Interviewer: The target is the endoribonuclease YbeY from Alphaproteobacteria, and the binder is a nanobody. Residues are numbered sequentially along each chain.

Target sequence: MQAIPSSGEPNRQGDVSILLTDDATIARLNADHRGKSGPTNVLSFPAHESAQDWLGDIAIAHGVVMREADERSIAPRDHLIHLLIHGFLHLHGYDHIDDEDAERMEAIERRALARLDIADPYAVGGRMND

Starting nanobody: QVQLQESGGGLVQPGGSLRLSCSASGSTSSIFDIGWYRQALGKQRELVANIIVGIITSYIDSVKGRFTISRDNAKNMVYLQMNSLKPEDTAVYFCNAESLDPFSPEGVDEYWGQGTQVTVSS

Modelled complex:
Amino acid sequence: MQAIPSSGEPNRQGDVSILLTDDATIARLNADHRGKSGPTNVLSFPAHESAQDWLGDIAIAHGVVMREADERSIAPRDHLIHLLIHGFLHLHGYDHIDDEDAERMEAIERRALARLDIADPYAVGGRMND
Amino acid sequence: QVQLQESGGGLVQPGGSLRLSCSASGSTSSIFDIGWYRQALGKQRELVANIIVGIITSYIDSVKGRFTISRDNAKNMVYLQMNSLKPEDTAVYFCNAESLDPFSPEGVDEYWGQGTQVTVSS
């Protein structure tokens, strides 16, 4: 089973760097980046506009992913894939501040996940809180 | 715009191997899903394997353990290594990518290569 990579160091994937980390580290990033306390599942750090061909960084908390997947009775791999796509969309300037923007972003996520036979993560309601 | 070009198809005996290549060019930084579909004569096109955000690989059950998808970011190449080929794997194989496009009504654009024939026959 290759549900979740376990490296503690950033993993460069083309124009994106992905960090799989722990609750403490992502809580610090969440406080520094968004001014919020506690761990969160995914954070996106878009590159400075002057950076050539670099999109930015995505950080995902392993512990949060595992707990959320368990709580929702879904495979951790499926949840991780959703969070990666979600973070990638944020790097490209998508957001979900208002309903129209959220619907556009969620539609892309559903389409991508459906190709992988992953259930619609928004079927039971609830918008990502990031 | 993204352009995809496949190569590496051909005729092979059962149990043999082939390596398909897909060259991606153009605005490739927005690609979030790239992979391989196949279409056998008289059947619908089906996903075979793909890579999501360059990290997560997925395969249909019938090819698991025999096929491996990989990529070379420096060359913008995606590969499908096909081992232990069976007559059932005979099909045209297509490279496919989805990229983000905020000006598209659906938010994404889909791109296809022209396909490469794989024939597994004695």

Designer: Every structure and every verdict on binding here is computed; no experiment stands behind any of it.

Interviewer: The first mutant combines I31V in CDR1, N50Y in CDR2 and G107T in CDR3. I31 grazes the target's F88, N50 grazes its L116, and G107 makes a backbone H-bond to its Y94. Do these swaps improve complementarity with the target?

Designer: No, predicted binding worsens, so the start remains the current lead. V31 touches nothing, Y50 packs against the target's R115, and T107's backbone bonds to R104 instead. The pose shifts, and the nanobody's I52 and I55 lose contact with the target's I85, Q13 and I18. That lost greasy contact in CDR2 may be the cost.

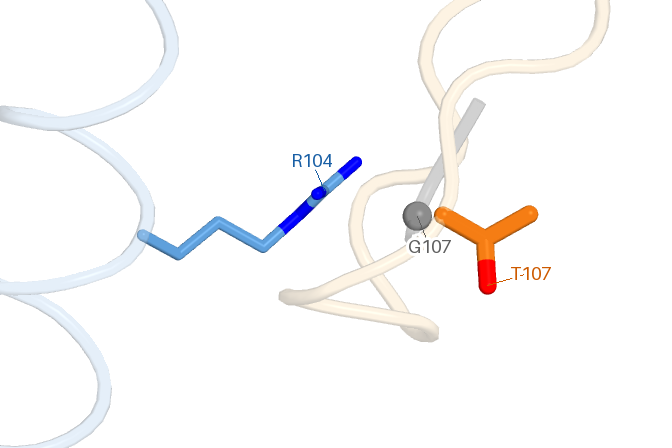
G107T near the target's R104, with the old side chain in gray, the new one in orange and the target's residues in blue. Each close-up shows one of several predicted models, with close polar atoms joined by dashes; a bond that most other predictions lack is treated as absent in the text.

Interviewer: Next, S30D in CDR1 with N50M and G54Y in CDR2. S30, N50 and G54 only brush the target's H92, L116 and Q13. Explain what the trio does to binding.

Designer: It leaves predicted binding about unchanged, and the lead stays. M50 packs on the target's R115 and Y54 on its F88, while D30 touches nothing. The pose shifts again: I31 gains H92 and Y94, but F32 loses F88 and I52 loses I85. Gains and losses seem roughly to cancel.

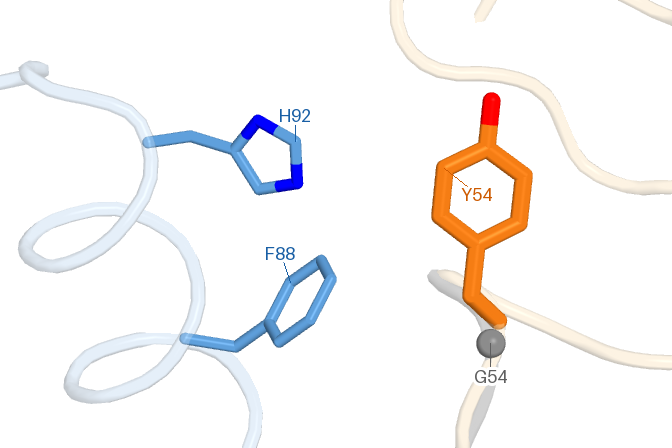
G54Y near the target's F88 and H92.

Interviewer: Now a single swap, I52W in CDR2. I52 packs against the target's I85 and L116. Is complex formation favoured or disfavoured?

Designer: Disfavoured, by the prediction, so I52 stays. W52 still packs on I85 and picks up A112, but loses L116. The indole is probably too large for a spot that isoleucine fills well.

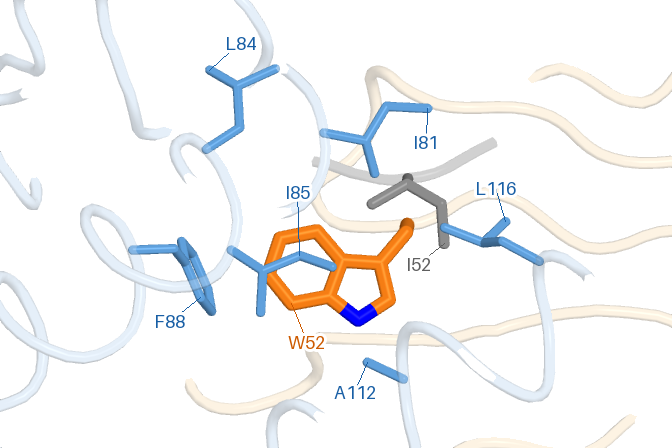
I52W among the target's I81, L84, I85, F88, A112 and L116.

Interviewer: S29T and S30N in CDR1, plus G107Q in CDR3. S29 lightly touches the target's D15, L55, F88 and H92, S30 brushes H92, and G107 has its backbone H-bond to Y94. Up, down or flat?

Designer: Down, as predicted; the lead is still the start. T29 packs on the target's D53 and N30 H-bonds to H92, while Q107 loses the bond to Y94 and merely grazes I108. Two gains against one loss don't explain the drop.

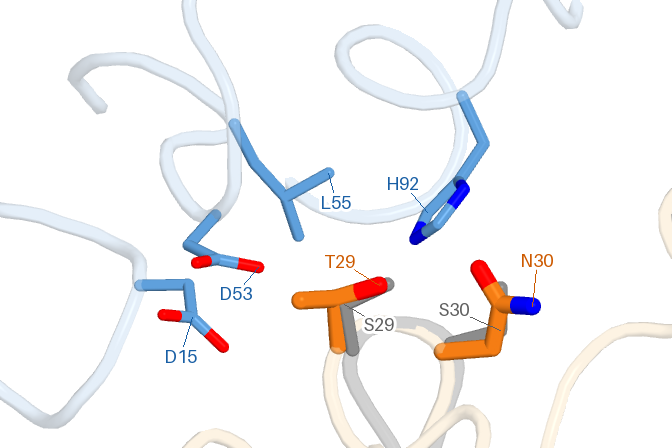
S29T and S30N beside the target's D15, D53, L55 and H92.

Interviewer: F32K in CDR1 with I56F in CDR2. F32 packs on the target's F88, and I56 on its I81 and L84. Better, worse or tie?

Designer: Worse, and by a wide predicted margin, so neither is kept. F56 spreads over the target's M1, I81, L84, I85 and L116, yet K32 touches nothing. The pose moves, and L100 in CDR3 lets go of F88 and L89. A likely culprit is the lysine, whose charge suits the greasy F88 poorly, though the pair can't be separated.

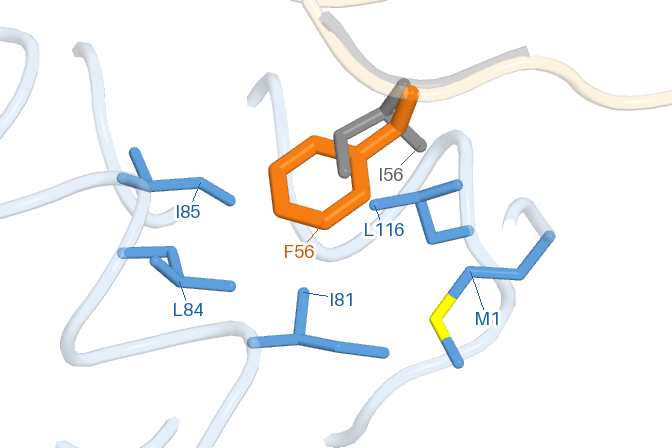
I56F among the target's M1, I81, L84, I85 and L116.

Interviewer: I'm tempted to drop the mutant with S29Y, S58Q and G107S. S29 has only its light touches, S58 in CDR2 grazes the target's L116, and G107 holds Y94 through its backbone. Would I miss a better binder?

Designer: No, drop it; predicted binding declines. Y29 packs on the target's H92 and Q58 on L116, but S107 makes no steady contact, and framework residue N73 loses G14. The contacts don't single out a cause.

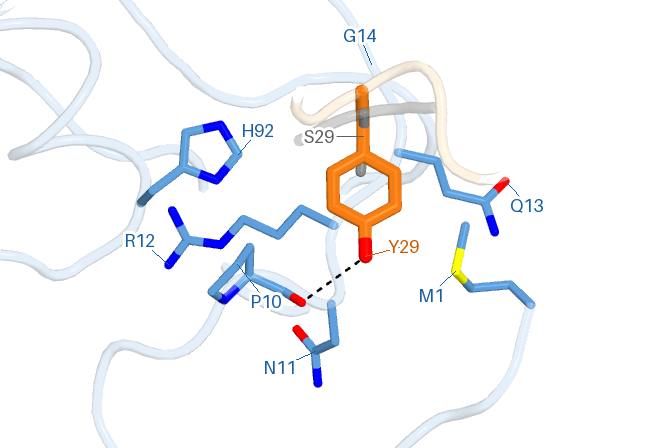
S29Y near the target's H92, with M1, P10, N11, R12, Q13 and G14 also drawn.

Interviewer: T57Q in CDR2, with D101Y and P102V in CDR3. T57 skims the target's R77, D101 skims Y94, and P102 skims Y94 and R104. Does complementarity improve?

Designer: No, it worsens in the prediction, and the start is still the one to beat. V102 packs on the target's H92, while Q57 and Y101 lose even their light touches. Those are small changes, too small to explain the result with confidence.

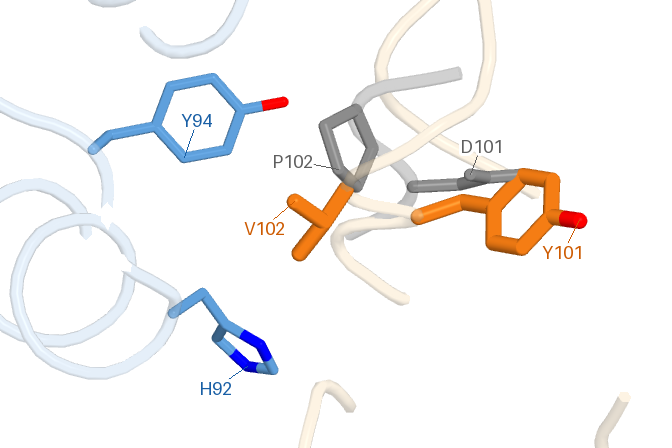
D101Y and P102V near the target's H92 and Y94.

Interviewer: F32I on its own, then. F32 packs on the target's F88. What does the swap do to binding?

Designer: It enhances predicted binding, and I32 becomes part of the current lead. I32 still packs on F88. Around it, D33 adds packing on the target's R115, and L100 trades F88 for I108. G107's backbone bond to Y94 disappears, as does V108's packing on I108. Perhaps a smaller greasy side chain simply sits better there, but the mixed contacts don't prove it.

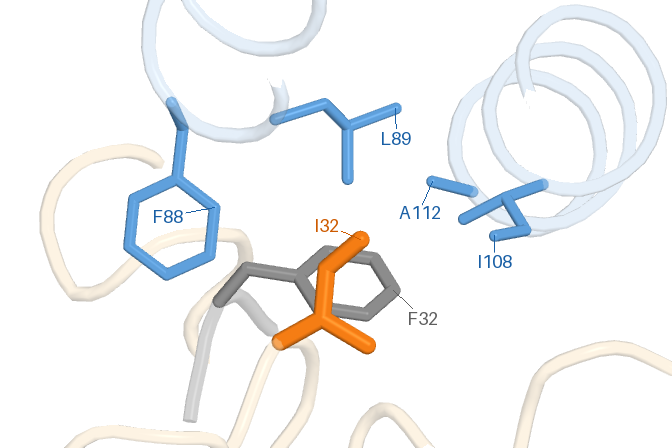
F32I near the target's F88, L89, I108 and A112.

Interviewer: On that lead, S29F in CDR1 with E98D and P102K in CDR3. S29's backbone H-bonds to the target's H92, E98 forms salt bridges with R111 and R115, and P102 skims Y94. Is formation favoured or disfavoured?

Designer: Favoured, in the prediction, and all three are carried forward. F29 keeps the backbone bond and packs on the target's D15, D53, W54 and L55. D98 retains both salt bridges, and K102 packs on Y94. E110 also gains a salt bridge with R111, though N73 loses G14. The phenyl ring's new greasy contacts probably help, but the trio can't be split.

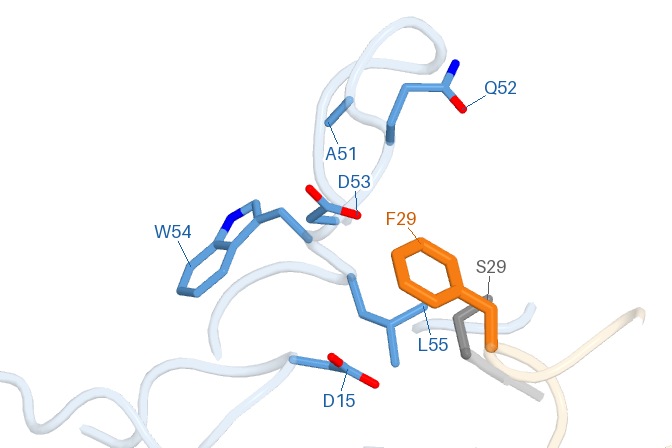
S29F beside the target's D15, A51, Q52, D53, W54 and L55.

Interviewer: S30W in CDR1 and E110Y in CDR3. S30 grazes the target's H92; E110 forms salt bridges with R111 and R115. Up, down or flat?

Designer: Down, and far down by the prediction. The lead keeps S30 and E110. W30 packs on the target's D15, L55, F88 and H92, and Y110 on both arginines, without the salt bridges. The pose shifts and F29 loses D15, D53 and W54. The bulky W30 may be crowding F29 out.

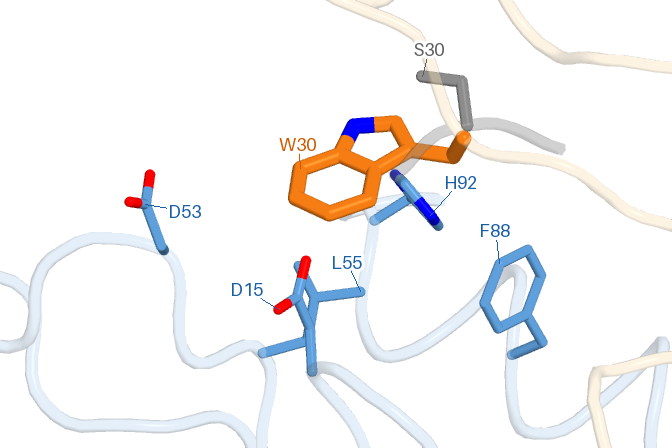
S30W near the target's D15, D53, L55, F88 and H92.

Interviewer: E106Y in CDR3. E106 has a salt bridge with the target's R111. Better, worse or tie?

Designer: A tie, as predicted, so E106 stays. Y106 only grazes the target's A107 and I108. This salt bridge looks dispensable, perhaps because D98 and E110 already offer negative charge to the same arginine.

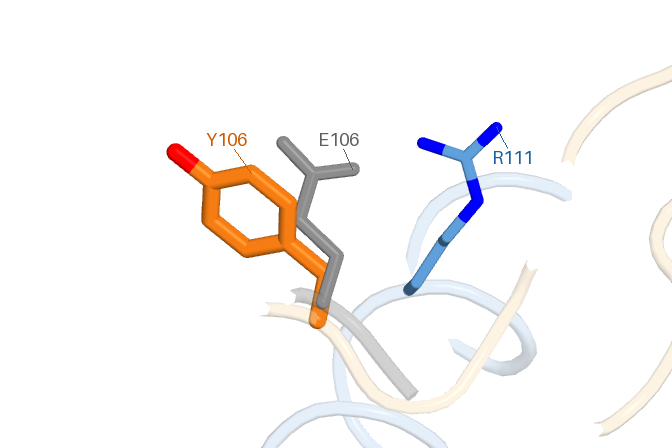
E106Y near the target's R111.

Interviewer: I'm tempted to drop I52N too. In the current lead, I52 packs on the target's I85, A112 and L116. Would that lose a better binder?

Designer: No, drop it; predicted binding falls sharply. N52 only grazes the target's I81, I85 and L116. The pose shifts, F29 loses W54 and L55, and V53 loses I85. A polar amide is probably a poor match for this greasy surface.

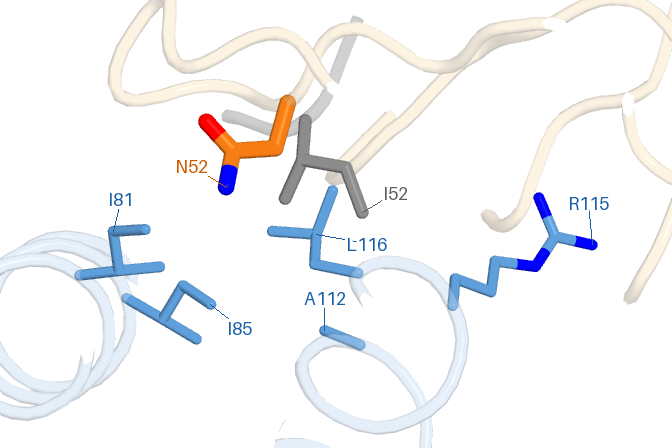
I52N among the target's I81, I85, A112, R115 and L116.

Interviewer: F29G and S30L in CDR1, with K102R in CDR3. F29 packs on the target's D15, D53, W54 and L55 and holds H92 through its backbone, S30 grazes H92, and K102 packs on Y94. Does complementarity improve?

Designer: No, the prediction is worse binding, and the lead is unchanged. L30 packs on the target's Q13, F88 and H92. R102's side chain H-bonds to the backbone of H92 and G93, and its own backbone bonds to R104. But G29 merely skims N11 and Q13. Glycine has no side chain to replace the phenyl's packing, which may outweigh the gains.

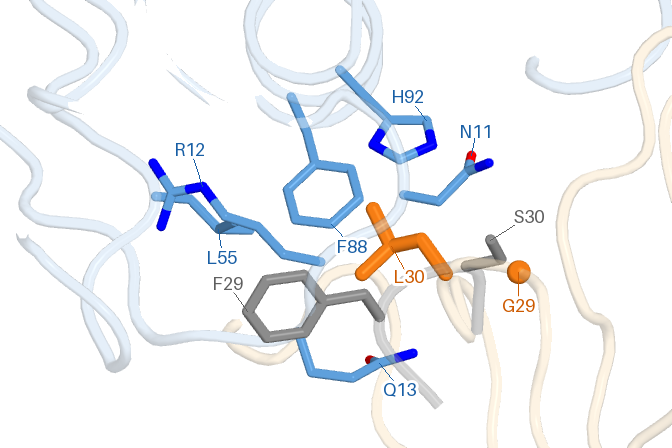
F29G and S30L near the target's N11, R12, Q13, L55, F88 and H92.

Interviewer: I52V with V53I, neighbours in CDR2. I52 packs on the target's I85, A112 and L116; V53 packs on I85 and F88. Explain the effect.

Designer: It enhances predicted binding, and both swaps join the current lead. V52 keeps I85 and L116 but gives up A112, while I53 keeps I85 and F88 and adds L84. D33 loses its packing on R115. Both positions stay greasy, and the extra bulk at 53 may be what pays, though the two come as a pair.

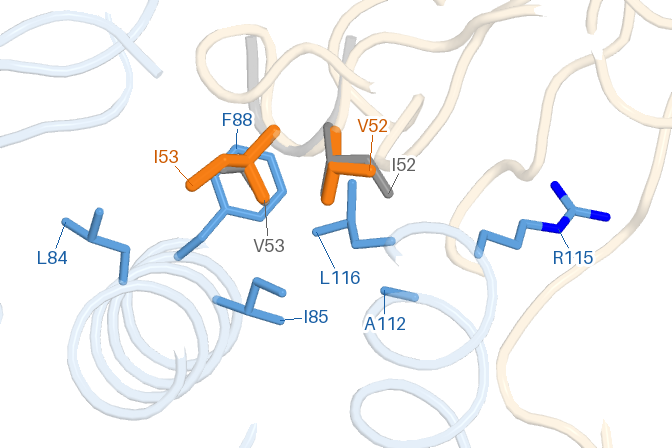
I52V and V53I among the target's L84, I85, F88, A112, R115 and L116.

Interviewer: I32R returns to CDR1, where I32 packs on the target's F88. Favoured or disfavoured?

Designer: Strongly disfavoured, by the prediction, so I32 stays. R32 only grazes the target's H92 and Y94. The pose shifts, F29 loses its backbone bond to H92, and D33 and Y37 both lose R115. A positive charge probably fits badly against F88.

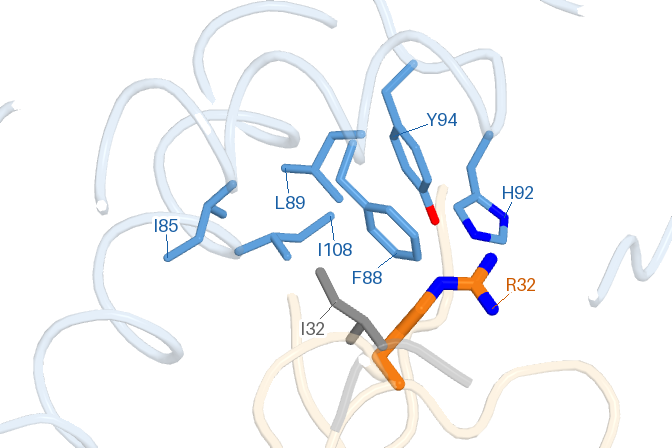
I32R near the target's I85, F88, L89, H92, Y94 and I108.

Interviewer: I31D in CDR1, S58T in CDR2 and D98F in CDR3. I31 skims the target's F88, S58 skims R115 and L116, and D98 has salt bridges with R111 and R115. Up, down or flat?

Designer: Down, as predicted, and none is kept. D31 still skims F88, and T58 skims R77. F98 packs on the target's R111, A112 and R115, but the salt bridges are gone. Y37 also loses its H-bond to R115, and K102 its packing on Y94. Swapping an acid for a neutral ring opposite two arginines is a plausible cost, though three swaps are mixed here.

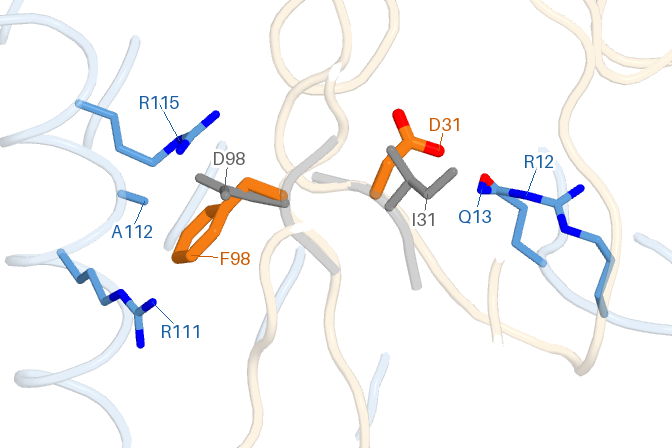
I31D and D98F near the target's R12, Q13, R111, A112 and R115.

Interviewer: Which design finishes as the lead?

Designer: The one carrying S29F, F32I, I52V, V53I, E98D and P102K. It is predicted to bind far better than the start, with a confidently modelled interface, though whether it really binds is unknown.

Final nanobody: QVQLQESGGGLVQPGGSLRLSCSASGSTFSIIDIGWYRQALGKQRELVANIVIGIITSYIDSVKGRFTISRDNAKNMVYLQMNSLKPEDTAVYFCNADSLDKFSPEGVDEYWGQGTQVTVSS

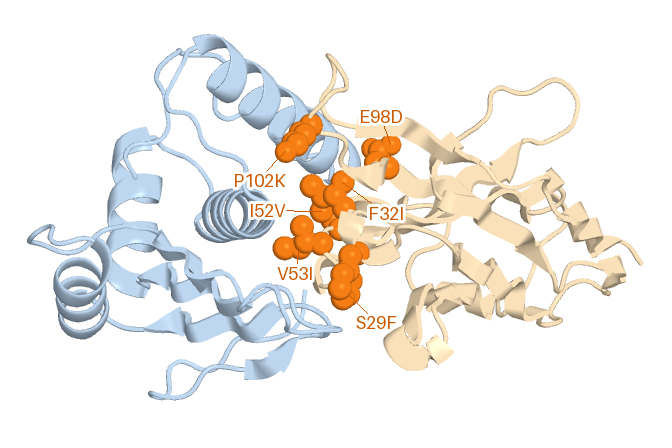
The whole final complex, with the target in pale blue, the nanobody in pale orange and the side chains that differ from the start as orange spheres.

Interviewer: So what does this target want from a binder?

Designer: The predictions favor greasy side chains in CDR2 over the target's helical patch of I81, L84, I85 and L116. Position 52 wants a mid-sized aliphatic: valine does well beside I53, while tryptophan is worse and asparagine far worse. I55 and I56 extend that greasy surface.

In CDR1, position 32 favors isoleucine against F88. Arginine there is strongly disfavoured, and lysine fares badly too, though alongside I56F. Position 29 favors phenylalanine, packed by D15 and D53; threonine, tyrosine and glycine all sit in weaker mutants, but always with other swaps.

The target's R111 and R115 call for acids: D33, D98 and E110 supply them, and Y37 and N96 add H-bonds to R115. Losing the acid at 98 or 110 coincides with worse predictions, again in mixed mutants, whereas E106 appears expendable. L100 and K102 cover the area around Y94, with K102's benefit still unisolated.

What to avoid, then, is charge at 32, a polar or oversized residue at 52, and trading away the acids at 98 and 110. Be wary, too, of judging a swap by its own new contacts: W30 and F56 gain plenty, yet their mutants are predicted to be far worse.